Q: The target is C-factor from leotiomyceta: MRMALTVPGVLHTEKSPSQIDAEKALHSFRVNTLGPLLLLKHLAPFLPTRSSGPASHVSSSSDGCLPPHAVYAMMAARVGSISDNRLGGWYSYRASKAGVFQLAKTLDAYLQASSGERAMAVALHPGTVRTDFTRAFWDGGRREMLEPDDAAAKLLKVLCDLDVAEGRGRCWDWRGEEVVP

The starting binder is a nanobody: QVQLVESGGGLVQAGGSLRLSCAASGRTDDIVAMGWFRQAPGKEREFVAAISAFVGSTYYADSVKGRFTISRDNAKNTVYLQMNSLKPEDTAVYYCAASVDPNIGIDRPDDYDYWGQGTQVTVSS

This is the structural model for those sequences.
């Protein structure tokens, strides 16, 4: 396996503590955090290890111009950054996405031992993408919104351009900039 | 869906003060943050200050920290920028901005969805 990208979550808005609903909060953690956690349990064994040997050259048939390393990417969000949390609000969403930052870091620590430079784990922040999830933001604003195809292309370019030593265990946005934890 | 109207700009001597206002109307319930940016001639629009719609916490660019204060009147959906100890380098068009996206930062123009028309601030030496 050369690339895995585990994909998107749900958002339930909470502007104050009184708006926290237990069922919606559980849904957020289940989809945004537990889902990626269980997927990495089942998919991580397919990542190349230090002992994979020349079999890693077989994967070069699909992308022969790149170094032969694998990338395990998990969809986070900027709201999951503790150091960037200046607005407050979104209690369960922020917490659930902060969990993904930890999943990427923790899996990468394991891959440093088991895979070395042959595999890394990262988190991604996709930006504001034109989807049903962001429908409320589609009109009237000046913010750049990404079409789904364009967002996917930008994220794939980021993944292909990341150096293992500098890129691993971190969260990266669609521009190739780090979202500091 | 959100309209922003700035007021309070003008000409002031160095060391003086001005207070800018920004009234928000329309779907203001969706606003998560409001902020001020400025653009000097020949320069890019730069962050000045922001305030959270949820907790009222405030953030400032280093160049204005200690001199400028952002505040909000919750009842009127209005934010203010109190500018004290003004310097000629504060001369710019000042823009009010509002964000409705929970998944953003606060200090880049790209973080904001709606913008006012701008108000000129000129600080004479």
């Amino acid at each position: 396996m050369r690339m895995a990208l585990t994909v998107p979550g749900v958002l339930h808005t909470e502007k104050s503590p009184s708006q926290i609903d237990a069922e919606k909060a559980l849904h957020s953690f289940r989809v945004n955090t537990l889902g990626p956690l269980l997927l990495l349990k089942h998919l991580a064994p397919f990542l190349p290890t230090r002992s994979s040997g020349p079999a890693s050259h077989v994967s070069s048939s699909s992308d022969g111009c790149l170094p032969p390393h694998a990338v395990y990417a998990m969809m986070a969000a900027r709201v999951g950054s503790i150091s960037d949390n200046r607005l407050g609000g979104w209690y369960s969403y922020r917490a659930s996405k902060a969990g993904v930052f930890q999943l990427a870091k923790t899996l990468d620590a394991y891959l440093q031992a088991s895979s070395g430079e042959r595999a890394m784990a990262v988190a991604l922040h996709p930006g504001t993408v034109r989807t049903d999830f962001t429908r409320a933001f589609w009109d009237g604003g000046r913010r750049e919104m990404l079409e789904p195809d364009d967002a996917a292309a930008k994220l794939l370019k980021v993944l292909c351009d990341l150096d293992v030593a500098e890129g691993r265990g971190r969260c990266w946005d669609w521009r190739g900039e780090e979202v500091v934890p | 869906q959100v309209q922003l109207v700035e007021s309070g700009g003008g000409l002031v001597q160095a060391g003086g003060s001005l207070r800018l206002s920004c009234a928000a109307s329309g779907r203001t319930d969706d606003i998560v943050a409001m902020g001020w940016f400025r653009q000097a001639p020949g320069k890019e629009r730069e962050f000045v200050a922001a305030i959270s719609a949820f907790v009222g916490s405030t953030y400032y660019a280093d160049s204005v920290k200690g001199r400028f204060t952002i505040s909000r009147d919750n009842a009127k959906n209005t934010v203010y920028l109190q500018m004290n100890s003004l310097k000629p380098e504060d001369t710019a068009v000042y823009y009010c901005a509002a964000s409705v996206d929970p998944n953003i930062g606060i200090d880049r123009p790209d973080d904001y969805d709606y913008w006012g028309q701008g108000t000129q601030v000129t600080v004479s030496s």

Where does it sit?

A: Its CDR2 and CDR3 loops meet a target loop bearing Arg86, Leu87 and Trp90. CDR3 also reaches target Val79, Arg175 and Glu177, while CDR1 touches target Lys15 and Trp90. All structures and binding outcomes here are computed, not measured in the lab. Numbering is sequential along each chain, not by an antibody scheme, and residues belong to the binder unless marked as the target's.

Q: Arg108 forms a salt bridge with target Glu177 but lies near the like charge of target Arg175. Asp111 has no stable contact. Quick check on Arg108Ser + Asp111His: gain, loss, or wash?

A: A predicted wash, so the starting design remains the baseline. Ser108 loses contact, and His111 makes a backbone hydrogen bond to target Arg143. Removing both attraction and repulsion may cancel out.

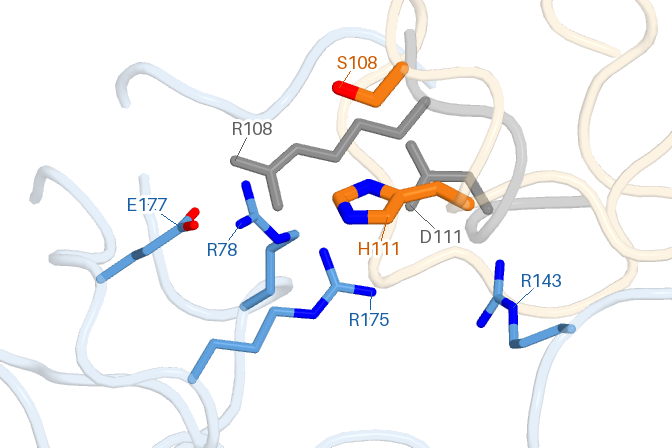
Arg108Ser + Asp111His near target Arg143, Arg175 and Glu177, with old side chains gray, new ones orange and target residues blue. The close-ups each come from a single predicted structure, whose polar contacts are dashed; some don't hold up in repeat predictions, and the text doesn't count them.

Q: Asp101 hydrogen-bonds to target Thr128, and Tyr114 rests against target Gly140 and Gly141. Is Asp101Tyr + Tyr114Glu an upgrade or a downgrade?

A: Neither; a sideways move in the prediction, and not kept. Tyr101 meets target Thr128, Phe137 and Arg143, and Glu114 pairs with target Arg142. Asn103 lets go of target Val79, perhaps offsetting those additions.

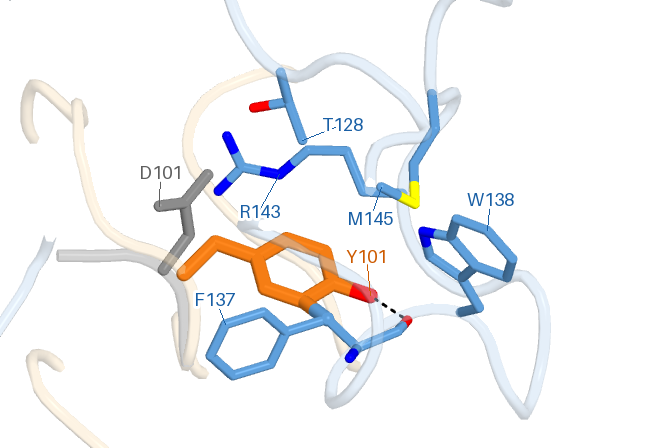
Asp101Tyr near target Thr128, Phe137 and Arg143.

Q: Ser52 touches target Leu87 and hydrogen-bonds to its backbone, while Val55 grazes it. Is binding worse after Ser52Leu + Val55Leu?

A: Yes, it is predicted to be far worse, and the baseline stays. No reliable pose emerges to explain why, though leucine cannot replace serine's hydroxyl and may crowd the loop.

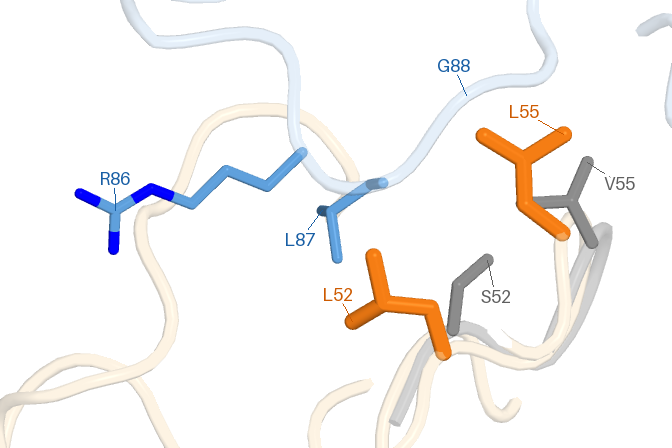
Ser52Leu + Val55Leu near target Arg86, Leu87 and Gly88.

Q: Tyr59 lies against target Arg86 and hydrogen-bonds to its backbone, while Tyr112 brushes target Arg143. Sort Tyr59Ala + Tyr112Thr: stronger binder, weaker binder, or no change?

A: Weaker, as modelled, so it is dropped. The new contacts are uncertain, but losing the ring against target Arg86 is a plausible cost.

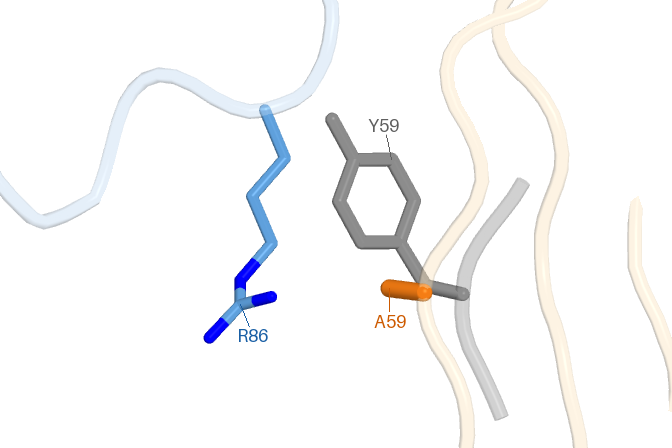
Tyr59Ala beside target Arg86.

Q: The next trial changes Tyr59 again, along with Asn103, which touches target Val79 and hydrogen-bonds to the backbone of target Arg78 and Val79. True or false: Tyr59Ser + Asn103Ile would favor binding.

A: False; it is expected to disfavor binding strongly and is discarded. The binder cannot be placed confidently. Isoleucine has no amide for hydrogen bonding and serine no ring, so either could be responsible.

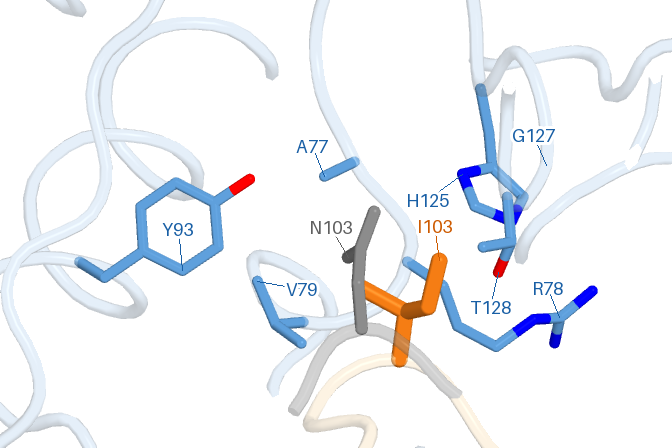
Asn103Ile near target Arg78, Val79 and Tyr93.

Q: Ala33 skims target Leu87, and Ser57 hydrogen-bonds to the backbone of target Arg86. Would binding be better or worse after Ala33Ile + Ser57Pro?

A: Neither; predicted binding is similar, and the baseline holds. Ile33 presses against target Leu87, but Ser52 stops doing so. Pro57 loses the hydrogen bond, and Asp107 its salt bridge, to target Arg86. The new packing may balance these losses.

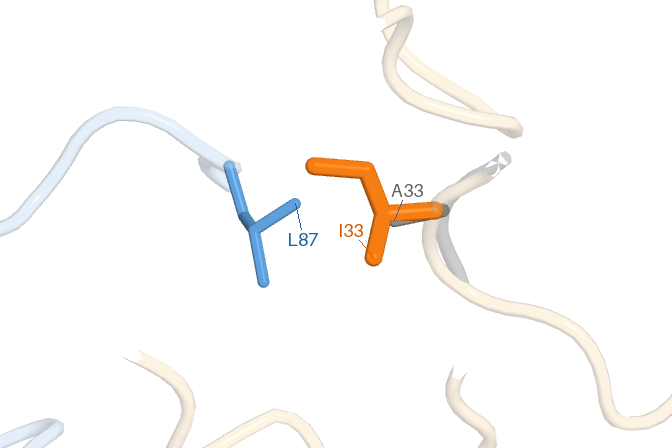
Ala33Ile beside target Leu87.

Q: Val55 only just reaches target Leu87, while Ile106 sits against target Arg86 and Leu87. Val55Ile + Ile106Leu: gain, loss, or wash?

A: A predicted gain, and the new baseline. Ile55 now packs against target Leu87, and Leu106 keeps both neighbors. Pro102 meets target Val79, Arg108 meets target Arg175, and Gly105 makes a backbone hydrogen bond to target Arg86, which loses its salt bridge with binder Asp107. A closer hydrophobic fit probably helps, though neither replacement is isolated.

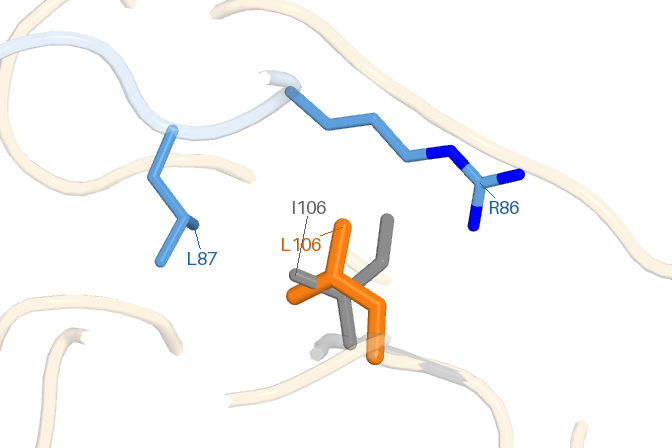
Ile106Leu beside target Arg86 and Leu87.

Q: Phe54 contacts target Lys15 and Trp90. Arg108 still pairs with target Glu177 while touching the positive target Arg175. Is Phe54Ile + Arg108Tyr an upgrade or a downgrade?

A: A large computed upgrade, and both replacements join the baseline. Ile54 keeps the same partners. Tyr108 lies against target Arg175 and hydrogen-bonds to target Glu177. Asp111 takes over from Asp110 in pairing with target Arg175, Ile55 reaches target Gly88, and Gly105 loses its hydrogen bond. Tyrosine may relieve repulsion while preserving contact, but isoleucine may also fit better.

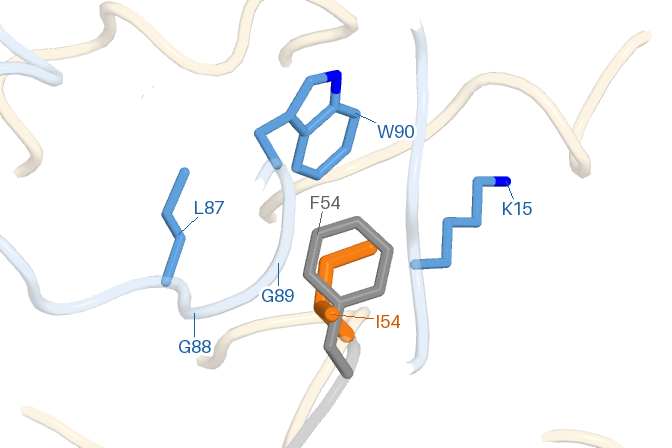
Phe54Ile near target Lys15 and Trp90.

Q: Ile55 covers target Leu87 and Gly88. Besides its earlier contacts, Asn103 now touches target His125 and hydrogen-bonds to target Tyr93. Does Ile55Ser + Asn103Tyr bind worse than the baseline?

A: Yes, far worse by prediction, so it is dropped. Ser55 trades packing for a hydrogen bond to the backbone of target Leu87. Tyr103 still contacts target Val79 and Tyr93 but loses the bonds to the target backbone. Ser57's hydrogen bond and Asp111's salt bridge also go. The ring may be too bulky where the amide fits.

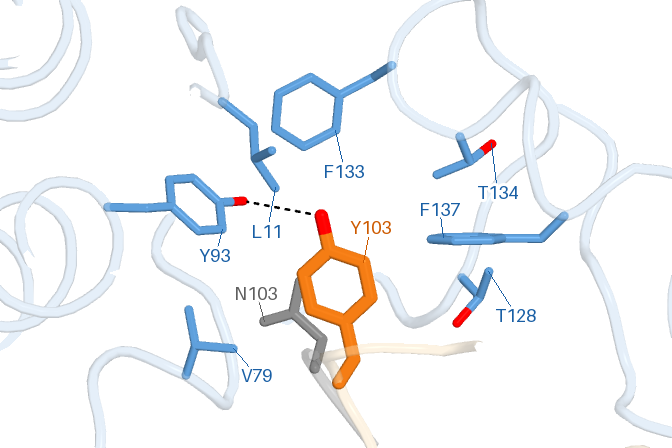
Asn103Tyr near target Val79 and Tyr93.

Q: Tyr59 still holds target Arg86, and Asn103 the backbone of target Arg78 and Val79. Which bin for Tyr59Glu + Asn103Pro: stronger, weaker, or no change?

A: Much weaker in the model, and not kept. There is no dependable pose to read. Glutamate's charge may be a poor substitute for ring packing, and proline cannot donate hydrogen bonds.

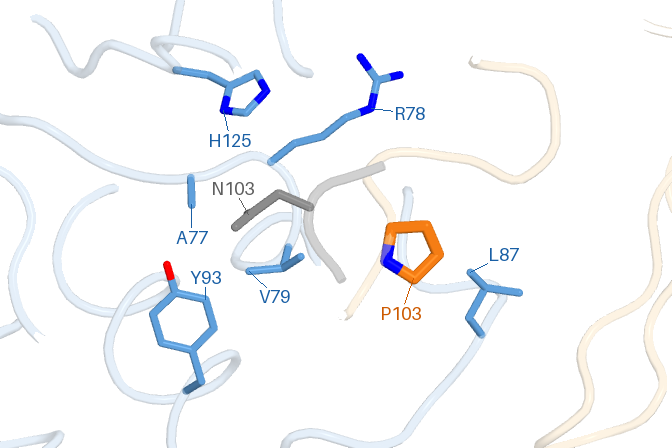
Asn103Pro near target Arg78, Val79, Tyr93 and His125.

Q: Tyr108 engages target Arg175 and Glu177, and Asp111 pairs with that arginine. True or false: Tyr108His + Asp111Asn would favor binding.

A: False; predicted binding weakens, and the baseline stands. His108 only grazes target Arg175, Asn111 has no stable contact, and Asn103 loses its bond to target Arg78. Asp110 regains its salt bridge with target Arg175, apparently too little to offset a shorter side chain and a lost charge.

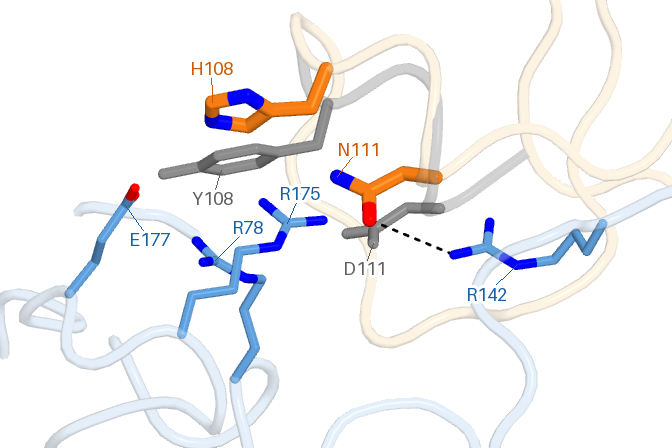
Tyr108His + Asp111Asn near target Arg175 and Glu177.

Q: Leu106 touches target Arg86 and Leu87, while Asp113 has no regular partner. Better or worse after Leu106Phe + Asp113Phe?

A: Neither; binding is expected to be similar, so the baseline stays. Phe106 keeps the same neighbors, and Phe113 meets target Thr128, Phe137 and Met145. Tyr59 loses its hydrogen bond, which may offset the extra packing.

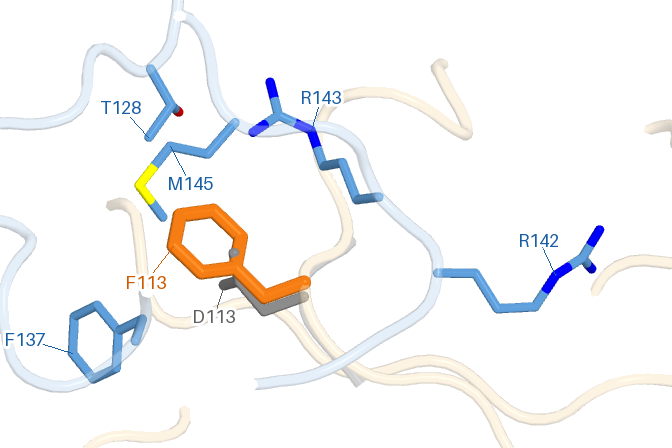
Asp113Phe near target Thr128, Phe137 and Met145.

Q: Ile104 rests on target Leu87, and Tyr108 spans target Arg175 and Glu177. Ile104Trp + Tyr108Phe: gain, loss, or wash?

A: A modelled loss, not carried forward. Trp104 reaches target Gly127, Thr128, Arg143 and Trp174, but Phe108 disengages, Asn103 loses its bonds to the target backbone, and Asp111 loses its salt bridge. Tryptophan's bulk may shift CDR3, and the missing tyrosine hydroxyl may also matter.

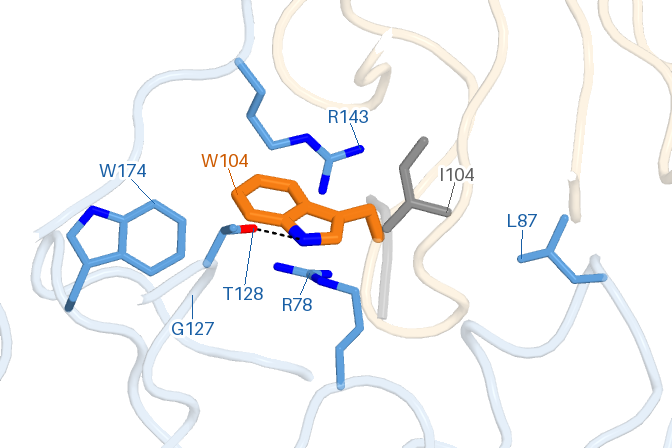
Ile104Trp near target Leu87, Thr128, Arg143 and Trp174.

Q: Neither Val100 nor Asp113 touches the target consistently. Is Val100Glu + Asp113Lys an upgrade or a downgrade?

A: Neither, as computed, and the baseline is unchanged. Glu100 finds no steady partner, while Lys113 touches target Trp138. Both positions seem peripheral.

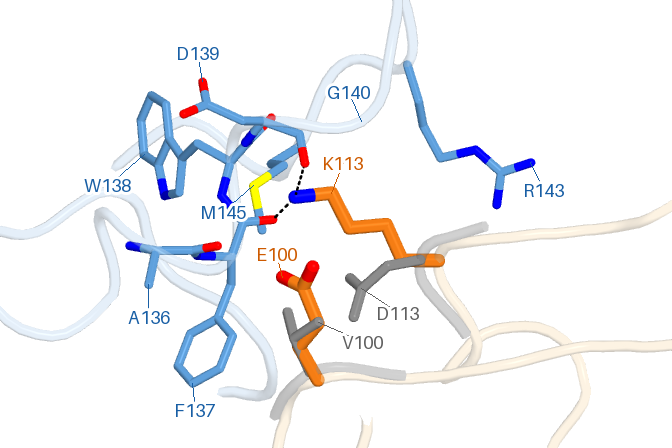
Val100Glu + Asp113Lys near target Phe137 and Trp138.

Q: Ile54 contacts target Lys15 and Trp90, and Ser57 hydrogen-bonds to the backbone of target Arg86. Is binding worse after Ile54Tyr + Ser57Arg?

A: Yes, it is predicted to be worse, and the pair is dropped. Tyr54 keeps its partners and adds target Gly89, while Arg57 loses contact. The Pro57 variant gives up the same bond without net cost, so bulk at either position, or positive charge near target Arg86, may matter more.

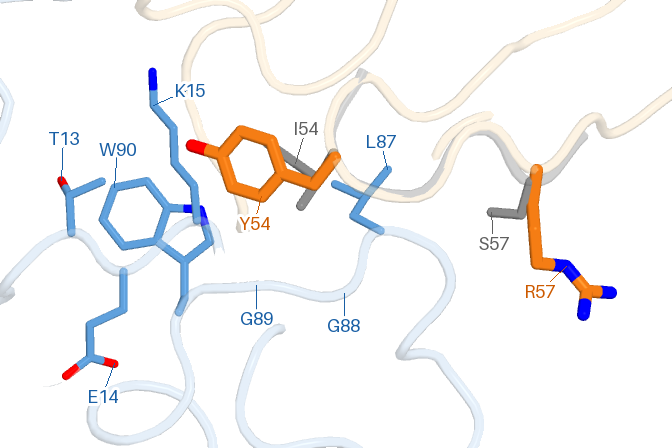
Ile54Tyr + Ser57Arg with target Lys15, Gly89 and Trp90.

Q: Which design comes out best?

A: Phe54Ile + Val55Ile + Ile106Leu + Arg108Tyr, predicted to bind far better than the start, with a confidently modelled interface: QVQLVESGGGLVQAGGSLRLSCAASGRTDDIVAMGWFRQAPGKEREFVAAISAIIGSTYYADSVKGRFTISRDNAKNTVYLQMNSLKPEDTAVYYCAASVDPNIGLDYPDDYDYWGQGTQVTVSS

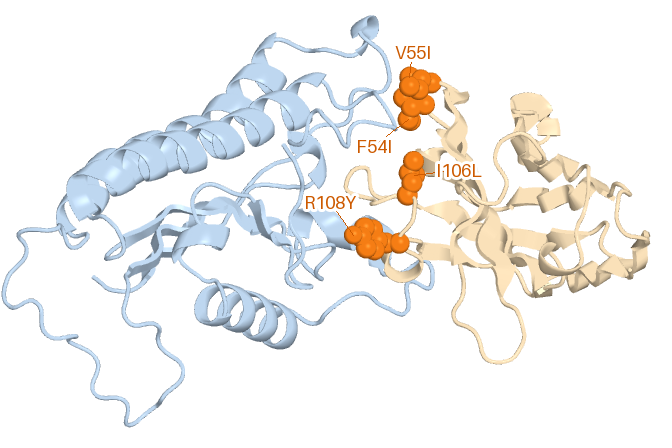
The final complex, with the target pale blue, the binder pale orange and the replaced side chains as orange spheres.

Q: What does this target want from a binder?

A: The predictions favor medium-sized aliphatic side chains around the target's Arg86 to Trp90 loop, supplied by binder Ile54, Ile55, Ile104 and Leu106. They favor small polar groups that bond to the target backbone, notably Ser52 and Asn103, with Tyr59 against target Arg86. Near target Arg175 and Glu177, they prefer neutral, hydrogen-bonding Tyr108 alongside acidic Asp111.

Because the replacements come in pairs, these individual roles are inferences. The predictions argue against replacing Ser52, Tyr59 or Asn103, and against adding bulk or peripheral contacts at the expense of those central hydrogen bonds.